# A minibinder for adenosylcobinamide kinase: design review

The binder covers a broad surface of adenosylcobinamide kinase from Lentisphaerota. That surface takes in a glycine-rich loop near the N-terminus, a helix rich in arginine, and a stretch of nonpolar side chains with asparagines among them.

Target sequence: MSNRIVLVTGGARSGKSRFSEGLVLQSEGNPFYIATCPVLDDETADRVRRHRLRREAANWTTIEEERNLVGAVRLAAAEDAGAVLIDCLTLWINNLLFEDPGLSEDGMARKAEELVAALREGPPVCVLVINEVGLGIVPESPLSRRFRDLSGRCAQIVAAAADEVYFTVAGIAKRIK

The starting design is a 70-residue minibinder: QEFDFDDDDDEEEFLILAVLYRRLLKKLKKNGGMSDSKFKDQMELFQFFLEIFGVDSPDFFFFFFFEFSQ

Predicted complex (target, then binder):
Amino acid sequence: MSNRIVLVTGGARSGKSRFSEGLVLQSEGNPFYIATCPVLDDETADRVRRHRLRREAANWTTIEEERNLVGAVRLAAAEDAGAVLIDCLTLWINNLLFEDPGLSEDGMARKAEELVAALREGPPVCVLVINEVGLGIVPESPLSRRFRDLSGRCAQIVAAAADEVYFTVAGIAKRIK
Amino acid sequence: QEFDFDDDDDEEEFLILAVLYRRLLKKLKKNGGMSDSKFKDQMELFQFFLEIFGVDSPDFFFFFFFEFSQ
């Protein structure tokens, strides 16, 4: 039986995280969260912990991984995760671009394809969140334009492989695939 | 607009901004200042996300300076 890959995208404050958490919590088994936020300081860690405590009654298992999402997905599967949430791919791409400012669209495509391959062999339910950043004015700075292009390329690859794609707006999720 | 941690999207968006701001500060300290082209690129990326999330720079800096700055 093929596992379920879901991509959720939407603008700022569109409800994408709440919807995505709900999808994971509806799944059977232990919910896993892959935290892509780099460790910044004790206050940031405390905010992440408070966020975890506000998630519903489920006992989320957290994997902290800034860049190696393939490894994190495989670890979640090896730990018998029923579902995994990656919230978000936007920060993952920022982390990759910060480490390698010359990251090309082809390089991003390879990383996204590797992630999709790992997800397909990963936990039964994989939910990924990405911010919608392509609908506005094209930014003037080269690095911002690179990010916008990388994010779009990644989203296209993940969406093409996903079983379901949702667009959230005003707190409402609309299935578009 | 201000951050409201009752919304999970606000928490995720705040974390993105916090990461970008800390990276901006690292480039400022390491590379000798605001005229460095790599610092300017990082600053503009941070501004891009402020616009995407609808966050005014003064509001973010006020919150961040009192919560996260050294």

All structures and outcomes here come from computation, with no assay behind them. Each variant is compared with its parent, the best design so far, and every swap is in the binder.

## 1. Arg23→Gln and Ser57→Val

The predicted binding outlook for Arg23→Gln with Ser57→Val is neutral. In the binder's first helix, Arg23 hydrogen-bonds to target Asn95 and lies against Phe98. Glutamine keeps the Phe98 contact and bonds to target Asn94 instead, suggesting that an uncharged polar group can serve here. Position 57, in the third helix, has no lasting contact either way. The parent stays.

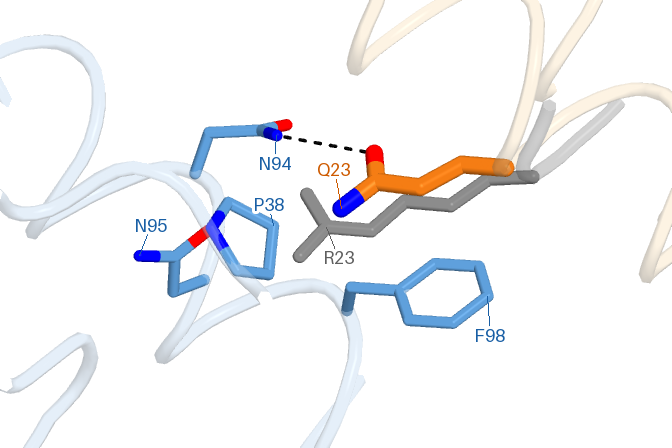
Arg23→Gln beside target Asn94, Asn95 and Phe98, with the old side chain gray, the new one orange and target residues blue. Here and below, any dashes link polar atoms that lie close in one sampled model; the text counts only contacts that most of the models share.

## 2. Glu13→Gln and Arg23→Met

When you put Glu13→Gln and Arg23→Met into the binder, predicted affinity falls sharply. Gln13, in the first helix, loses glutamate's charge but still meets target Ala12 and the Arg13 backbone. Met23 reaches target Phe98 but makes no hydrogen bond, and binder Asp9 loses its salt bridge to target Lys16. Either swap could be responsible, and neither is kept.

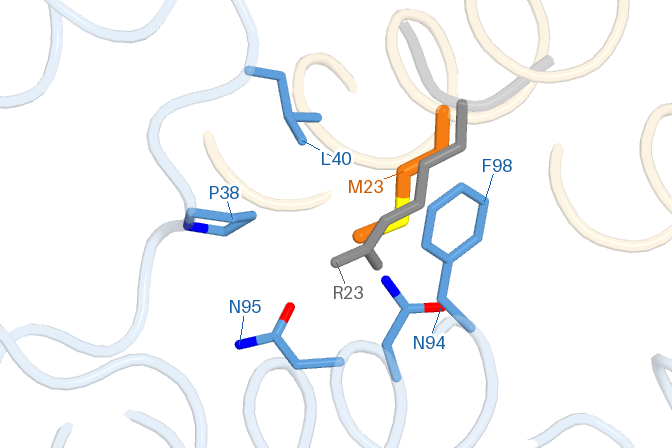
Arg23→Met among target Pro38, Leu40, Asn94, Asn95 and Phe98.

## 3. Asp6→Glu and Arg23→Gln

Introduced together, Asp6→Glu and Arg23→Gln leave predicted affinity about where it was. Loop position 6 has no stable hold on the target with either acid. Gln23 again bonds to target Asn94 and rests on Phe98, which supports glutamine as a workable substitute. The parent is unchanged.

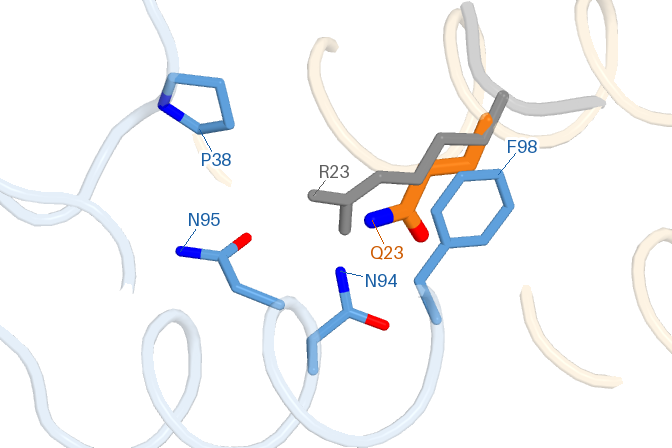
Arg23→Gln with target Pro38, Asn94, Asn95 and Phe98.

## 4. Glu13→Ser and Arg22→Val

Computed against the parent, Glu13→Ser with Arg22→Val is strongly negative for binding. The short serine only grazes target Ala12 and loses the hydrogen bond to the target's Arg13 backbone. Further along the first helix, Val22 still meets target Leu40 but cannot keep arginine's salt bridge to target Asp41. Both variants that remove binder Glu13 fare badly, hinting that its acid matters, though neither isolates it. The swaps are dropped.

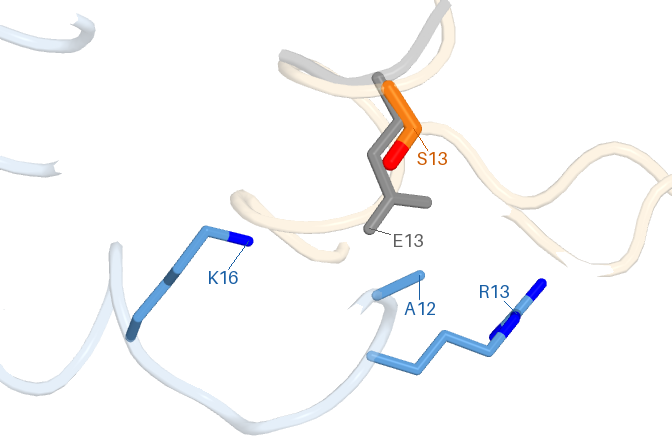
Glu13→Ser near target Ala12, Arg13 and Lys16.

## 5. Asp9→Glu and Leu15→Asn

In a word, the prediction for Asp9→Glu with Leu15→Asn is worse. Asp9, early in the first helix, nestles into the target's glycine-rich loop, bonding to the backbone from Ser14 through Ser17 and pairing with Lys16. Glutamate, one carbon longer, touches target Gly15 and bonds to the Arg18 backbone instead. Asn15 exchanges leucine's nonpolar contact with target Val48 for a contact with Cys37 and a hydrogen bond to Arg47. A poorer fit in the loop or the missing leucine could explain the decline. The parent stands.

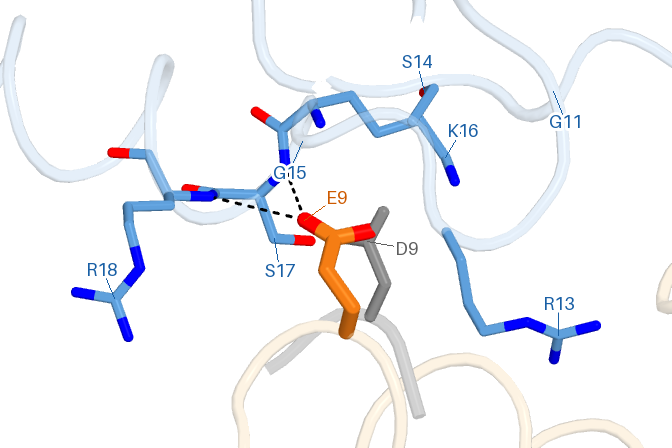
Asp9→Glu at the target segment from Arg13 to Arg18.

## 6. Phe5→Thr and Gly54→Tyr

Versus the parent, Phe5→Thr with Gly54→Tyr is predicted to bind far worse. Both positions lie in binder loops. Phe5 only brushes target Arg47, threonine finds no regular partner, and position 54 skims target Arg13 before and after. These contacts do not explain so large a loss. Neither swap is retained.

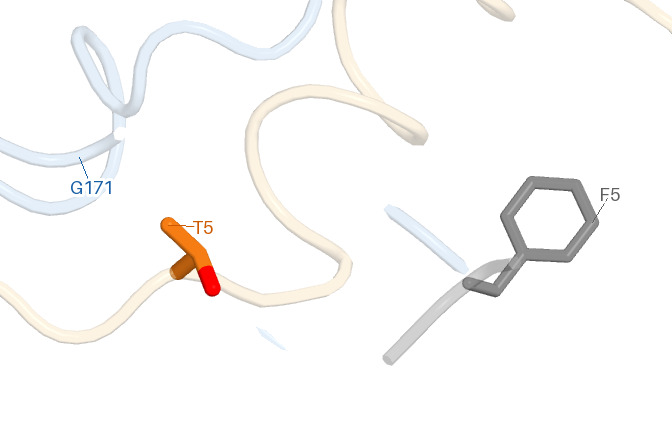
Phe5→Thr with target Gly171, the old binder overlaid on the new pose.

## 7. Val19→Ala and Arg22→Val

For Val19→Ala with Arg22→Val, the modelled binding outlook is positive. Both swaps shrink side chains on the first helix. Val19 sits against target Pro38 and Leu91, whereas alanine meets Leu40. Val22 also meets target Leu40, without the old salt bridge to target Asp41.

The binder shifts as well. Its Asp9 gives up several contacts with the glycine-rich loop, while its Asp8 and Glu11 form salt bridges with target Arg54 and Arg47. The smaller side chains may let it settle toward the arginine-rich helix, although neither swap can be credited alone. Since Val22 is tolerated here, Glu13→Ser looks the likelier cause of the loss in variant 4. This variant becomes the parent.

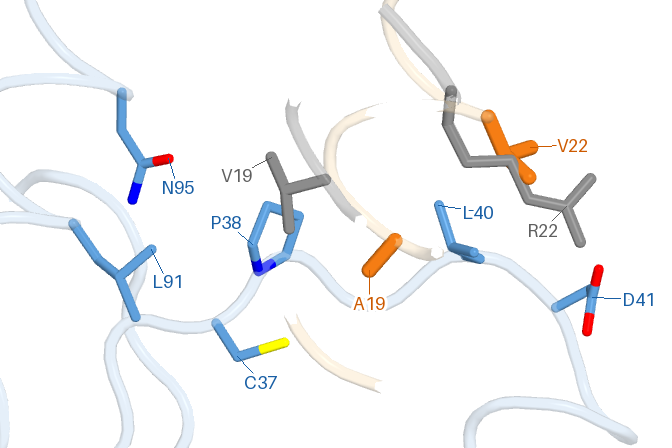
Val19→Ala and Arg22→Val with target Pro38, Leu40, Asp41 and Leu91.

## 8. Asp10→Met and Arg23→Met

When Asp10→Met and Arg23→Met go into the new parent, computed affinity drops steeply. In the first helix, Met10 replaces a salt bridge to target Arg13 with a glancing contact. The parent's Arg23 bonds to both target Asn94 and Asn95, while methionine lies against Asn94 and Phe98 with neither bond. The pose moves again, undoing the new salt bridges to target Arg47 and Arg54. Met23 now features in two large losses, suggesting that nonpolar contact alone is insufficient there. Both swaps are discarded.

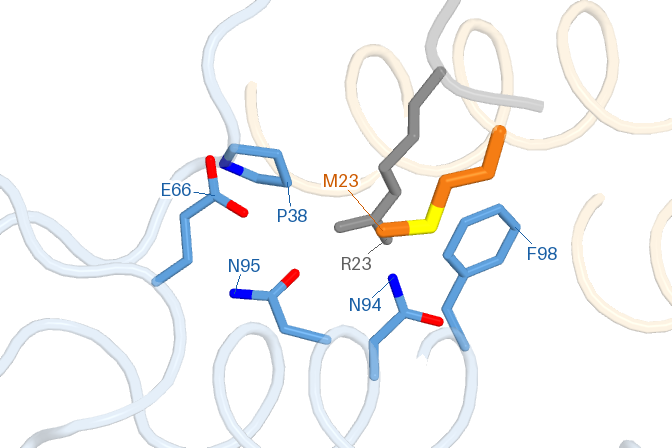
Arg23→Met beside target Pro38, Glu66, Asn94, Asn95 and Phe98.

## 9. Glu11→Gln and Arg23→Ala

Introduced into the binder, Glu11→Gln and Arg23→Ala give a predicted affinity that is badly compromised. Gln11 hydrogen-bonds to target His51 but lacks the salt bridge to Arg47. Ala23 retains only target Pro38, falling short of the asparagines and Phe98. The loss fits a need for a long hydrogen-bonding side chain at binder position 23, though Gln11 may contribute. The parent remains.

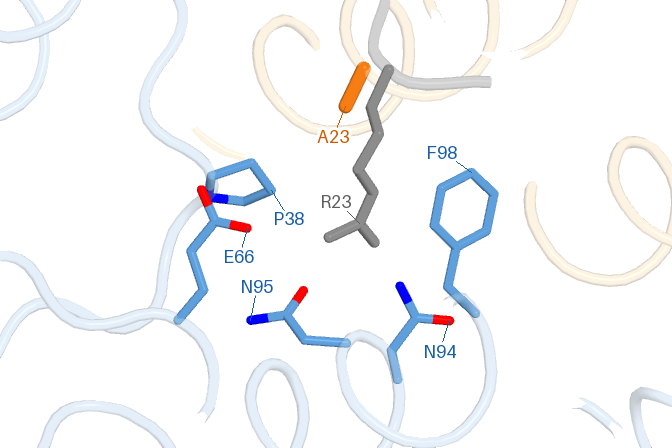
Arg23→Ala with target Pro38, Asn94, Asn95 and Phe98.

## 10. Asp8→Glu and Phe49→Met

Computed against the parent, Asp8→Glu with Phe49→Met comes out positive for binding. In the second helix, Met49 keeps phenylalanine's contacts with target Asn94 and Phe147 and lets go of Thr90. At the start of the first helix, Glu8 loses the salt bridge to target Arg54 and only skirts that residue, His51 and Arg55. Flexible methionine might fit more easily than a rigid ring, but the contacts show no clear reason for the gain. Both swaps carry forward into the new parent.

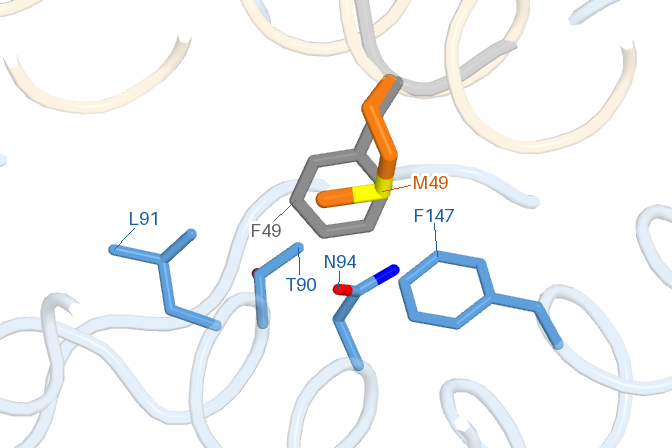
Phe49→Met among target Thr90, Leu91, Asn94 and Phe147.

## 11. Gln42→Trp and Glu44→Asp

Summed up in a word, the forecast for Gln42→Trp with Glu44→Asp is worse. Both sit in the second helix. Gln42 meets target Leu143, and tryptophan adds Leu97, Phe98 and Pro101, while Asp44 stays on target Ser141. Meanwhile the first helix loses a hydrogen bond to target His51, a salt bridge to Arg52 and a contact with Leu40. The bulky ring may gain its contacts at that helix's expense, though the shorter acid cannot be ruled out. The swaps are set aside.

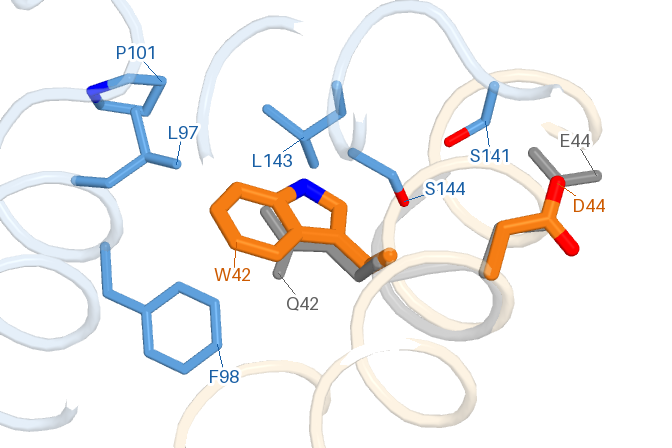
Gln42→Trp and Glu44→Asp with target Leu97, Phe98, Pro101, Ser141 and Leu143.

## 12. Asp7→Glu and Asp41→Asn

Versus the parent, Asp7→Glu with Asp41→Asn is expected to bind about equally well. Loop residue 7 loses only a faint touch on target Arg13. Binder position 41, in the second helix, rests on target Leu143 as either acid or amide, so its charge appears dispensable. The parent is kept.

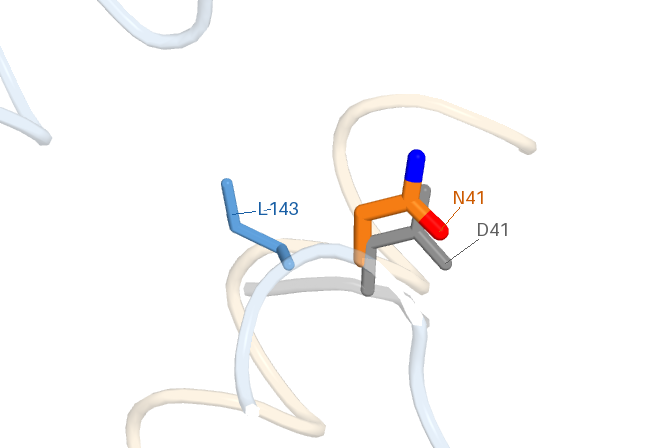
Binder Asp41→Asn beside target Leu143.

## 13. Glu11→Arg and Asp41→Ala

The computed binding outlook for Glu11→Arg with Asp41→Ala is neutral. Arg11 keeps a hydrogen bond to target His51 but forfeits the salt bridge to Arg47, and Ala41 hardly reaches target Leu143. Tolerance of a charge reversal suggests that this bridge is optional, and points to Arg23→Ala as the likelier problem in variant 9. Neither swap is adopted.

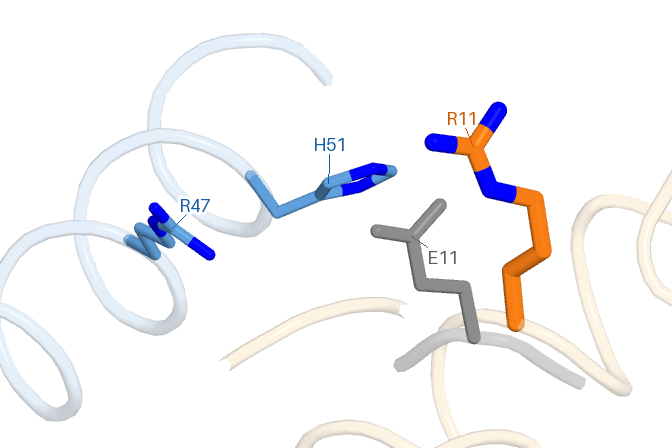
Glu11→Arg near target Arg47 and His51.

## 14. Glu8→Lys and Glu44→Asn

When you put Glu8→Lys and Glu44→Asn into the binder, predicted affinity holds. Where Glu8 is loosely engaged, lysine lies along target Arg55 and makes backbone-mediated hydrogen bonds with His51 and Arg54. Asn44 stays on target Ser141 and bonds through its backbone to Ser144. Binder Glu12 loses its salt bridge to target Arg52, so gains and losses may cancel. The parent stays.

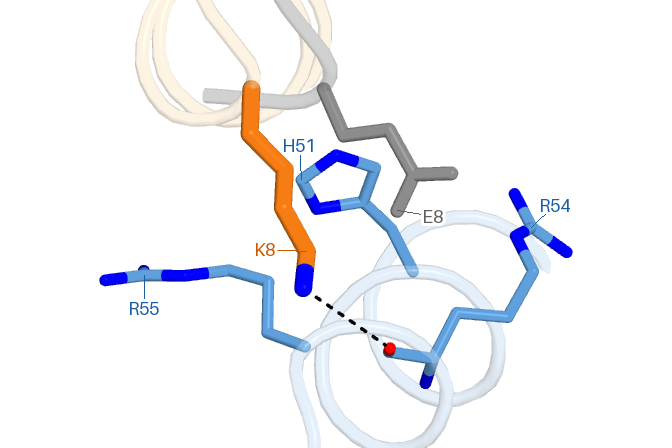
Glu8→Lys with target His51, Arg54 and Arg55.

## 15. Asp10→Asn and Glu67→Phe

Introduced into the binder, Asp10→Asn and Glu67→Phe roughly conserve the modelled affinity. Asn10 replaces the salt bridge to target Arg13 with a hydrogen bond, so a polar contact seems sufficient. In the third helix, Phe67 gives up glutamate's bridge to target Arg47 and finds no lasting partner, at little apparent cost. The parent is unchanged.

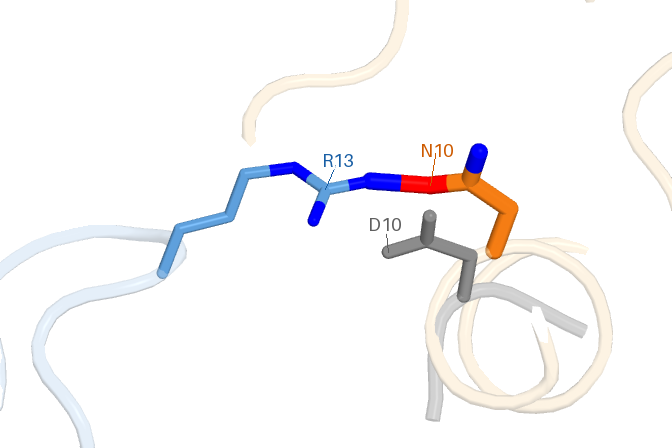
Asp10→Asn beside target Arg13.

## The best design and what the target favors

The best design is variant 10, which carries Asp8→Glu, Val19→Ala, Arg22→Val and Phe49→Met. It is predicted to bind far better than the starting design, and its interface is modelled with confidence.

Final sequence: QEFDFDDEDDEEEFLILAALYVRLLKKLKKNGGMSDSKFKDQMELFQFMLEIFGVDSPDFFFFFFFEFSQ

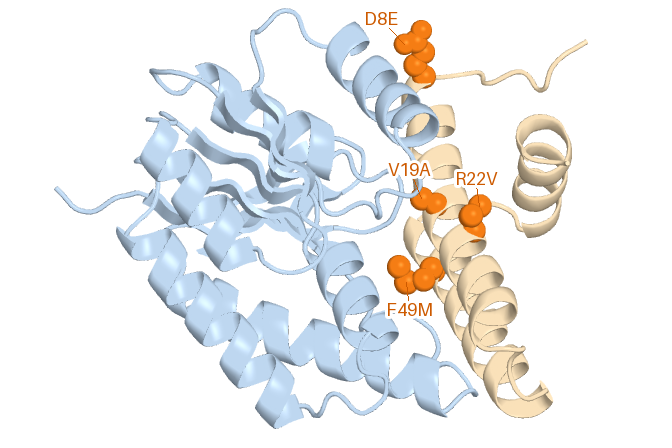
The final complex, with the target pale blue, the binder pale orange and the side chains that differ from the start as orange spheres.

The predictions favor a nonpolar core shared between two binder helices. Ile16 and Leu20 cover target Leu91, while binder Leu45, Phe48, Met49 and Ile52 gather around target Phe147. Of these, only position 49 is varied, and methionine is favored there in company with Glu8. Compact side chains at binder positions 19 and 22 are favored as a pair beside target Pro38 and Leu40.

At binder position 23, the predictions favor arginine or glutamine, able to reach target Phe98 while hydrogen-bonding to Asn94 or Asn95. Acids at binder positions 9 to 12 face target Arg55, Arg13, Arg47 and Arg52, respectively, yet not every charge is needed: binder positions 8, 10, 11, 41, 44 and 67 each accept a nonacidic residue.

Because the swaps come in pairs, the cautions are inferences. The predictions argue against methionine or alanine at position 23 and against replacing Glu13. They also disfavor Asp9→Glu with Leu15→Asn, Phe5→Thr with Gly54→Tyr, and Gln42→Trp with Glu44→Asp, even though that tryptophan touches more of the target.